Interviewer: The target is an Ecp2 effector protein domain-containing protein from leotiomyceta.

Target sequence: MKTSSLLLVLTSTATATVYKRFNFPGLEHMVAGQRLFPANVIAGFNADYSEYNASSWAKYVLAQCQGQFNASCDSTISLSAINSGTPKTRDWFGYVFRGGVPSKSDYHKAEQVEDTVVYIAQNKTRAH

Starting minibinder: MIIVPGPGMIAVQLPDREGRNVAVTLDDDGVLTAYDLEGNVIRERQLPSPDVDSDDELVALARELLA

A model of the two together, with the target as the first chain:
Amino acid sequence: MKTSSLLLVLTSTATATVYKRFNFPGLEHMVAGQRLFPANVIAGFNADYSEYNASSWAKYVLAQCQGQFNASCDSTISLSAINSGTPKTRDWFGYVFRGGVPSKSDYHKAEQVEDTVVYIAQNKTRAH
Amino acid sequence: MIIVPGPGMIAVQLPDREGRNVAVTLDDDGVLTAYDLEGNVIRERQLPSPDVDSDDELVALARELLA
Repeated sequence: MKTSSLLLVLTSTATATVYKRFNFPGLEHMVAGQRLFPANVIAGFNADYSEYNASSWAKYVLAQCQGQFNASCDSTISLSAINSGTPKTRDWFGYVFRGGVPSKSDYHKAEQVEDTVVYIAQNKTRAH
Repeated sequence: MIIVPGPGMIAVQLPDREGRNVAVTLDDDGVLTAYDLEGNVIRERQLPSPDVDSDDELVALARELLA
């Protein structure tokens, strides 16, 4: 009916970055390594542990990458860990990164890190 | 300039003397480390103490390391 021609035009203009969950065994206790953190951080986020759970925090951080930072965001990480301040409490930490799509080698285990979730750009353009 | 807190350390992103973005971390052991955008260590320095009283002091130490 009319849709095939219009559909081809619509598909030729799709340039928006798409993000997918990136997961592998042991990631839940890992942090971003030095290729990403800290030099390639676009923005960081934190919250009190009681304000979120792992899923809702991961969604909040991903939303930053999908929205405000979409032009440059290649990946996210969200996790809980013990803060570096006083008093020592478990808090949520999140970061959005430039510097290209990461691989498994960009992450490593760290003490007292839990709830790690990563999203990566699936459809990123070369112009970033 | 961005202060980026992390587990067991704090970092600052700032330009080097050529204007390129780099990062400097201070860990709980008092080690300052500078990284380029590829994650390579550029410089390292052991401070006498890990205790830094303010963000301004951290930035000053980072600038000194990169000088």

All structures and binding outcomes here are computed, not measured.

Is the G6->A variant predicted to be a stronger or weaker binder than the starting sequence?

Designer: Weaker, in the prediction. G6, in the binder's first strand, only grazes target F37, S84 and Y95. Alanine yields no reliable bound structure, so contacts cannot explain the loss. The starting design remains the parent sequence, on which the next variant is built.

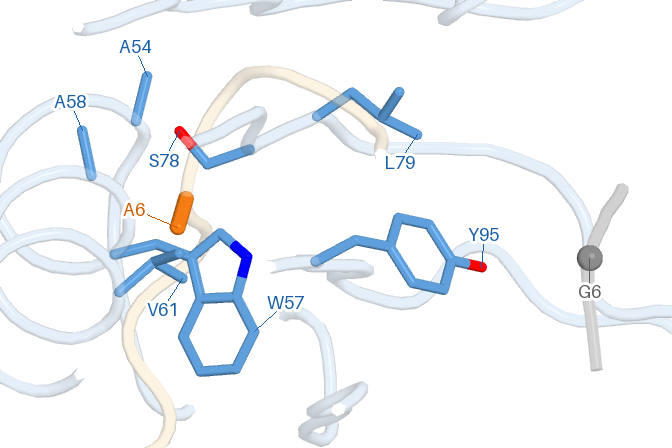
G6->A overlaid on the parent's pose, with the old residue gray, the new one orange and target residues, including L79 and Y95, blue. Each close-up shows one of several predicted models, with close polar atoms joined by dashes; only those that persist from model to model count as bonds in the text.

Interviewer: Does P7->Q strengthen or weaken the complex?

Designer: It weakens the modelled complex, so proline stays. P7 sits in a binder loop against target A81, and glutamine leaves the binder's placement uncertain. A flexible, polar side chain may be a poor substitute for a compact ring on this nonpolar spot.

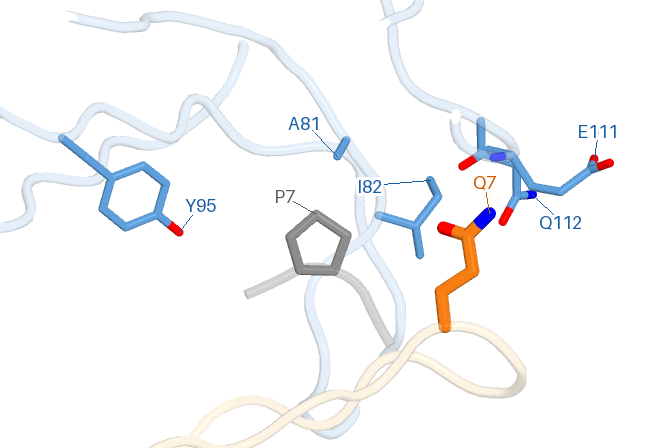
P7->Q overlaid on the parent's pose, with target A81, I82 and Y95.

Interviewer: If the binder carried P5->N, would its binding get stronger?

Designer: Yes, it is predicted to, and N5 joins the parent sequence. Both residues make a backbone hydrogen bond to target Y95, so the contacts show no cause. Removing proline's ring may let the first strand settle more comfortably.

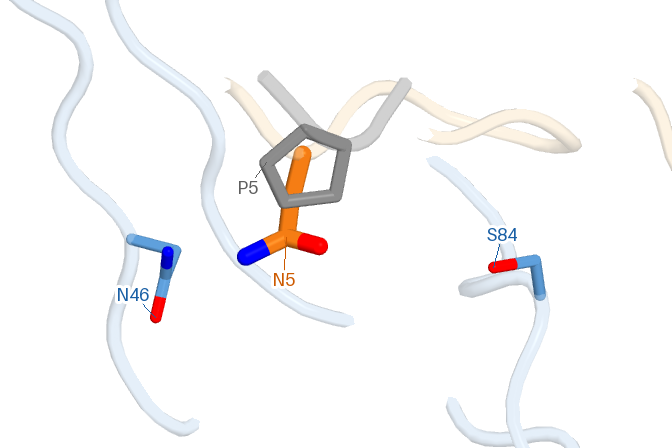
P5->N, with target N46 and S84.

Interviewer: What would you expect A23->G to do to binding, if anything?

Designer: Probably nothing, as the prediction is about level, and A23 stays. In the third strand, its methyl group rests on target P38 and A39, which glycine hardly reaches. Binder A11 gains contact with target F37, and binder Q13 with target A39, perhaps compensating.

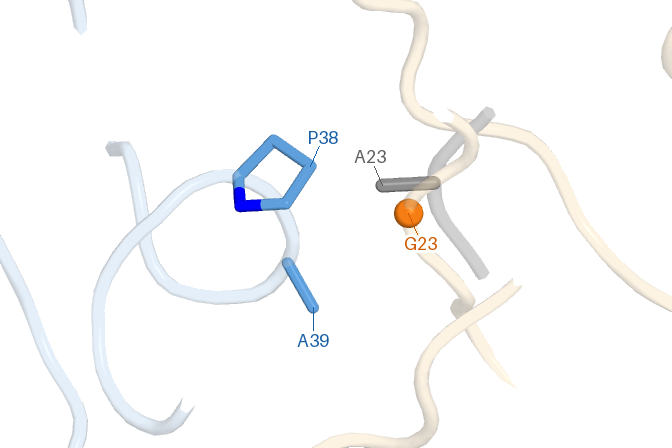
A23->G, with target P38 and A39.

Interviewer: With N5 in place, does G6->A weaken or strengthen the association?

Designer: It strengthens the predicted association and is carried forward. Glycine only skims target F37, S84, F93 and Y95, whereas alanine packs against F37, and binder D28 gains a hydrogen bond to target S84. The same substitution fares worse beside P5, so its effect depends on its neighbour, possibly through the strand's shape.

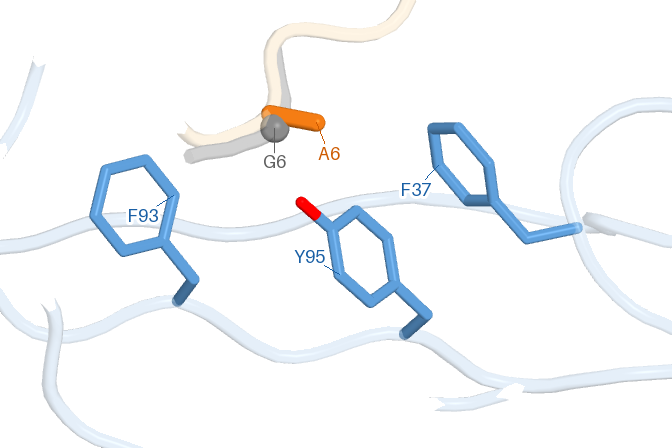
G6->A, with target F37, F93 and Y95.

Interviewer: Is the A23->L variant a stronger or weaker binder than the parent sequence?

Designer: Far weaker, by prediction, so alanine remains. A23 fits against target P38 and A39, while leucine gives no dependable complex. Since glycine is tolerated here, the likely problem is too little room for a larger side chain.

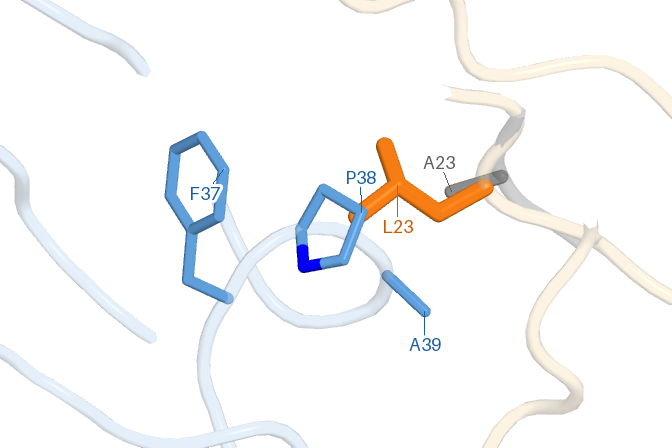
A23->L overlaid on the parent's pose, with target F37, P38 and A39.

Interviewer: Does A11->G strengthen or weaken the complex?

Designer: It weakens the computed complex and is dropped. A11, in the second strand, lies against target P38, and glycine keeps little of that contact. Binder Y35 also loses its packing on P38, and binder D28 its hydrogen bond to target S84. The methyl group may help seat the whole sheet.

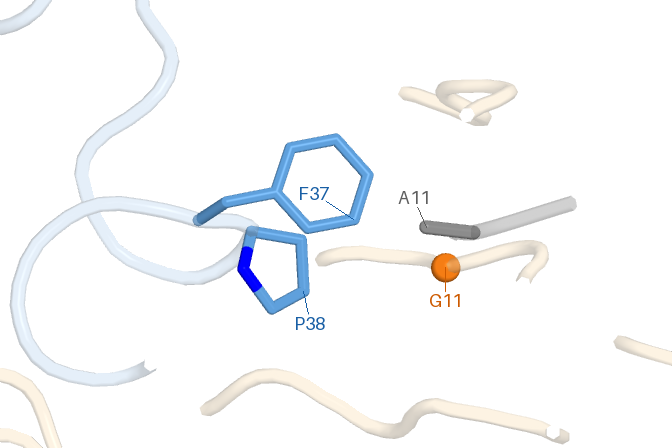
A11->G, with target F37 and P38.

Interviewer: If the binder carried P7->W, would its binding get stronger?

Designer: No, predicted binding weakens sharply, and P7 is kept. Proline now rests on both target A81 and F93, but tryptophan has no convincing bound arrangement. Hydrophobicity alone seems insufficient, and the loop may need proline's size or rigidity.

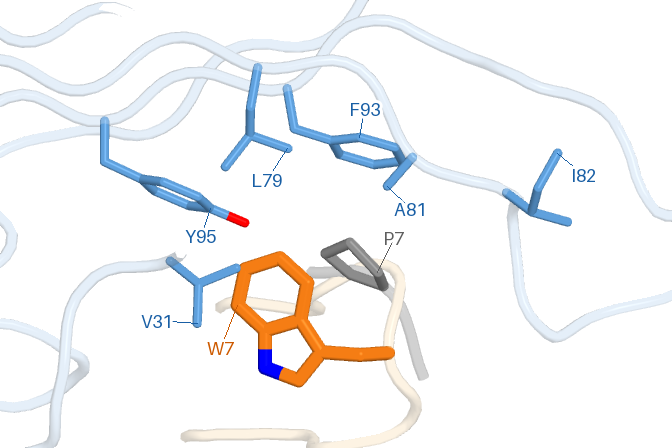
P7->W, with target A81, F93 and Y95.

Interviewer: What would you expect from A11->I?

Designer: Much weaker binding, according to the prediction, so A11 stays. Alanine's contact with target P38 gives way to an unreliable complex. With glycine also worse, I infer a shallow space that takes a methyl group but not a branched side chain.

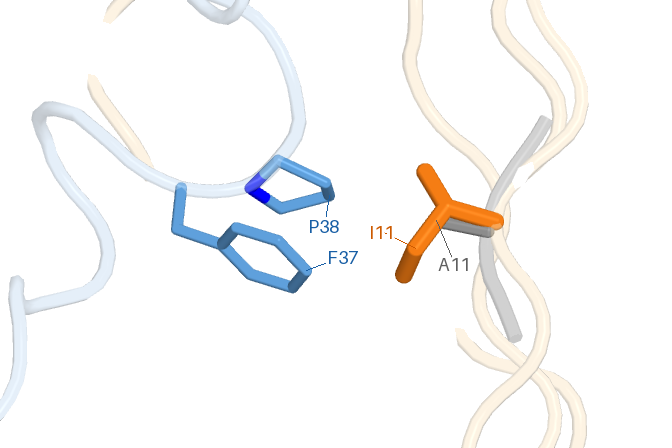
A11->I overlaid on the parent's pose, with target F37 and P38.

Interviewer: Does the A6->D variant weaken or strengthen the association?

Designer: It greatly weakens the modelled association and is set aside. Alanine touches target F37, while the aspartate variant cannot be placed with confidence. Burying a negative charge among aromatic rings probably costs it favorable contacts with water.

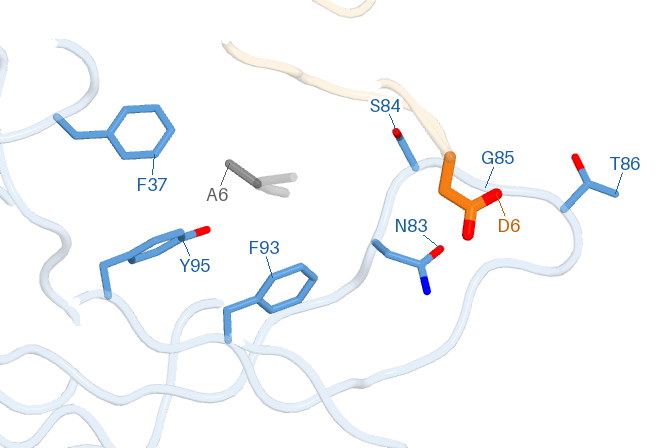
A6->D overlaid on the parent's pose, with target F37, S84, F93 and Y95.

Interviewer: Is the A6->V variant a stronger or weaker binder than the parent sequence?

Designer: Far weaker in the model, so the parent sequence stands. Valine is nonpolar like alanine, yet no trustworthy arrangement replaces the packing on target F37. Its branch right beside the backbone may crowd the interface.

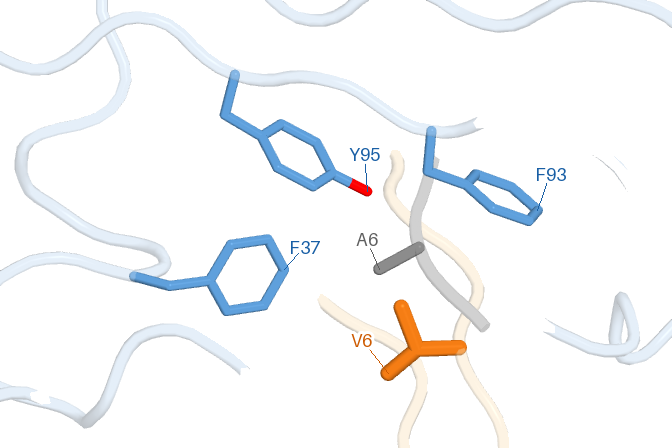
A6->V, with target F37, F93 and Y95.

Interviewer: Does N21->E strengthen or weaken the complex?

Designer: It strengthens the predicted complex, and E21 enters the parent sequence. This third-strand position only brushes target R98 before and after, so direct contacts do not explain the gain. Attraction between the negative glutamate and positive arginine is plausible, since charges interact at a distance.

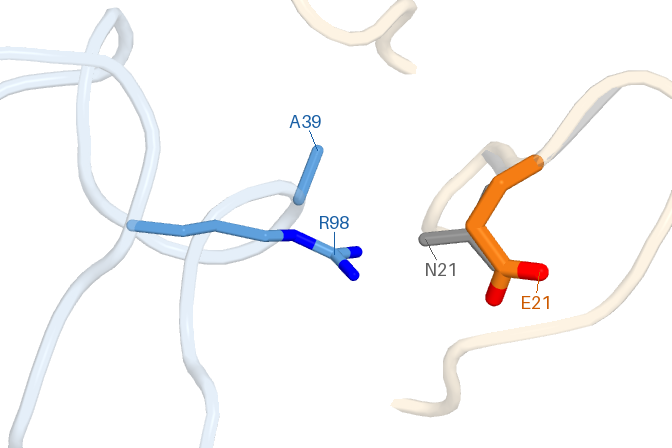
N21->E, with target A39 and R98.

Interviewer: If the binder carried P7->R, would its binding get stronger?

Designer: No, it is expected to weaken greatly, so proline stays. In place of the fit against target A81 and F93, arginine gives no reliable complex. Polar, aromatic and charged replacements all fare worse, suggesting that proline's compact, constrained shape is what matters.

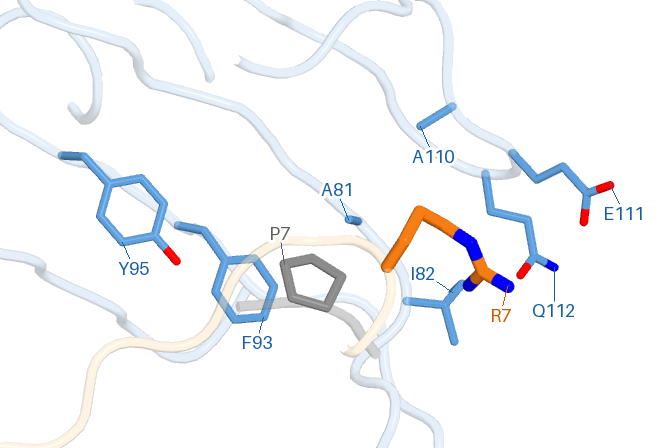
P7->R, with target A81, F93, Y95 and E111.

Interviewer: What would you expect N5->Q to do to binding?

Designer: Probably nothing, since the two are predicted to be about equal, and N5 is retained. Both make the backbone hydrogen bond to target Y95. That bond needs no particular binder side chain, which may be why a longer amide changes little.

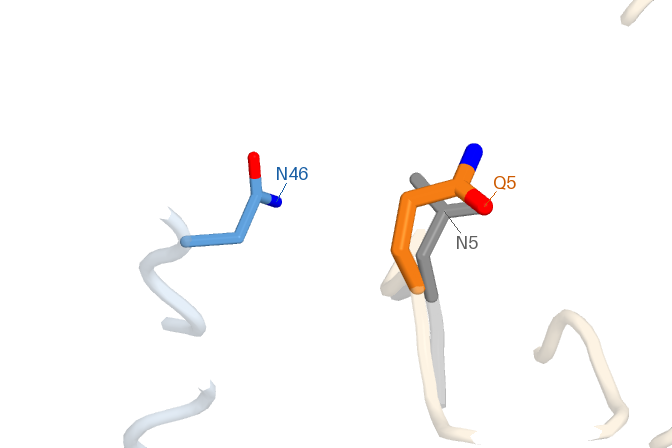
N5->Q, with target N46.

Interviewer: Does the L37->V variant weaken or strengthen the association?

Designer: Neither, in the prediction, and leucine remains. Binder L37, in a loop, leans on target A39 and makes a backbone hydrogen bond to target N40. Valine keeps the bond but loses the packing, which suggests that this packing contributes little.

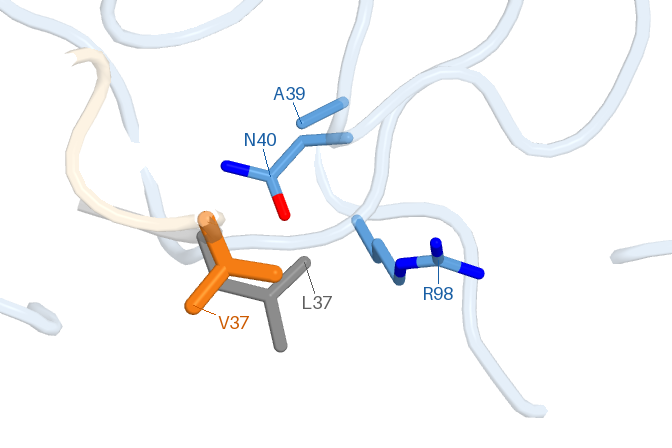
L37->V, with target A39, N40 and R98.

Interviewer: Is the A6->H variant a stronger or weaker binder than the parent sequence?

Designer: Far stronger, by prediction, and H6 is carried forward. Where alanine packs only against target F37, histidine reaches V31, F37 and Y95. Binder G8 gains a backbone hydrogen bond to target S84, and binder A11 gains contact with F37 as binder V4 loses it. A flat ring that can stay uncharged probably fits among these aromatic residues in a way that valine and aspartate cannot.

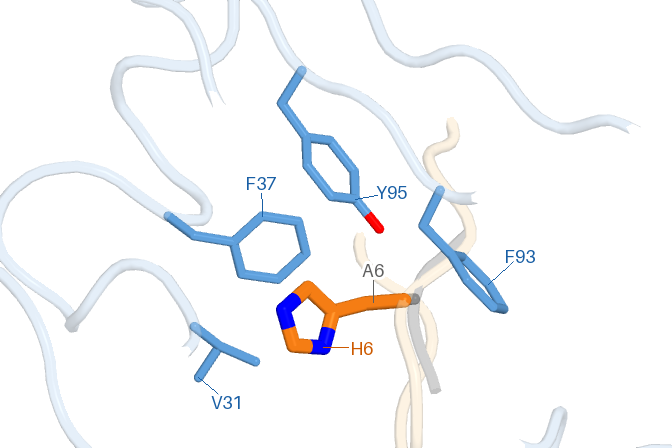
A6->H, with target V31, F37, F93 and Y95.

Interviewer: Does H6->V strengthen or weaken the complex?

Designer: It severely weakens the modelled complex, so H6 stays. Histidine spans target V31, F37 and Y95, whereas valine again leaves the binding mode unresolved. It likely adds bulk too near the backbone while lacking the ring's reach.

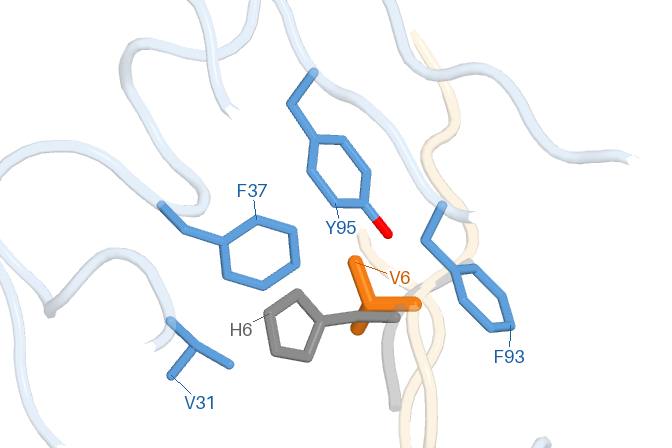
H6->V, with target V31, F37, F93 and Y95.

Interviewer: Which design is best overall?

Designer: The one carrying P5->N/G6->H/N21->E, which is predicted to bind far better than the start.

Final sequence: MIIVNHPGMIAVQLPDREGREVAVTLDDDGVLTAYDLEGNVIRERQLPSPDVDSDDELVALARELLA

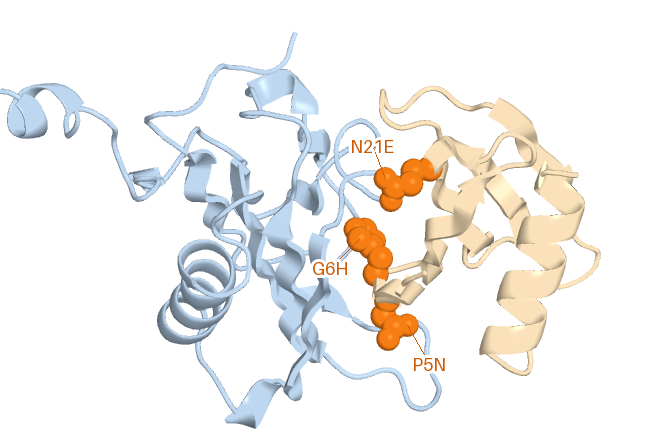
The final complex, with the target pale blue, the binder pale orange and the side chains from P5->N/G6->H/N21->E as orange spheres.

Interviewer: What does this target want from a binder?

Designer: The predictions favor histidine at binder position 6, against target V31, F37 and Y95, followed by proline at 7, against target A81 and F93. Position 5 bonds to Y95 through its backbone, with asparagine preferred over proline and glutamine about as good as asparagine.

Against the target loop around P38, they favor small side chains: alanine at 11, and alanine or glycine at 23. Glutamate is preferred to asparagine at 21, and forms a salt bridge with target R98 in the final model. Binder position 37 accepts leucine or valine. Binder Q13 hydrogen bonds to the target loop's backbone, and binder M9, T25 and Y35 pack against that loop, though no variant tests them.

The predictions argue against valine or aspartate at 6, glutamine, tryptophan or arginine at 7, glycine at 11, and bulky side chains at 11 or 23.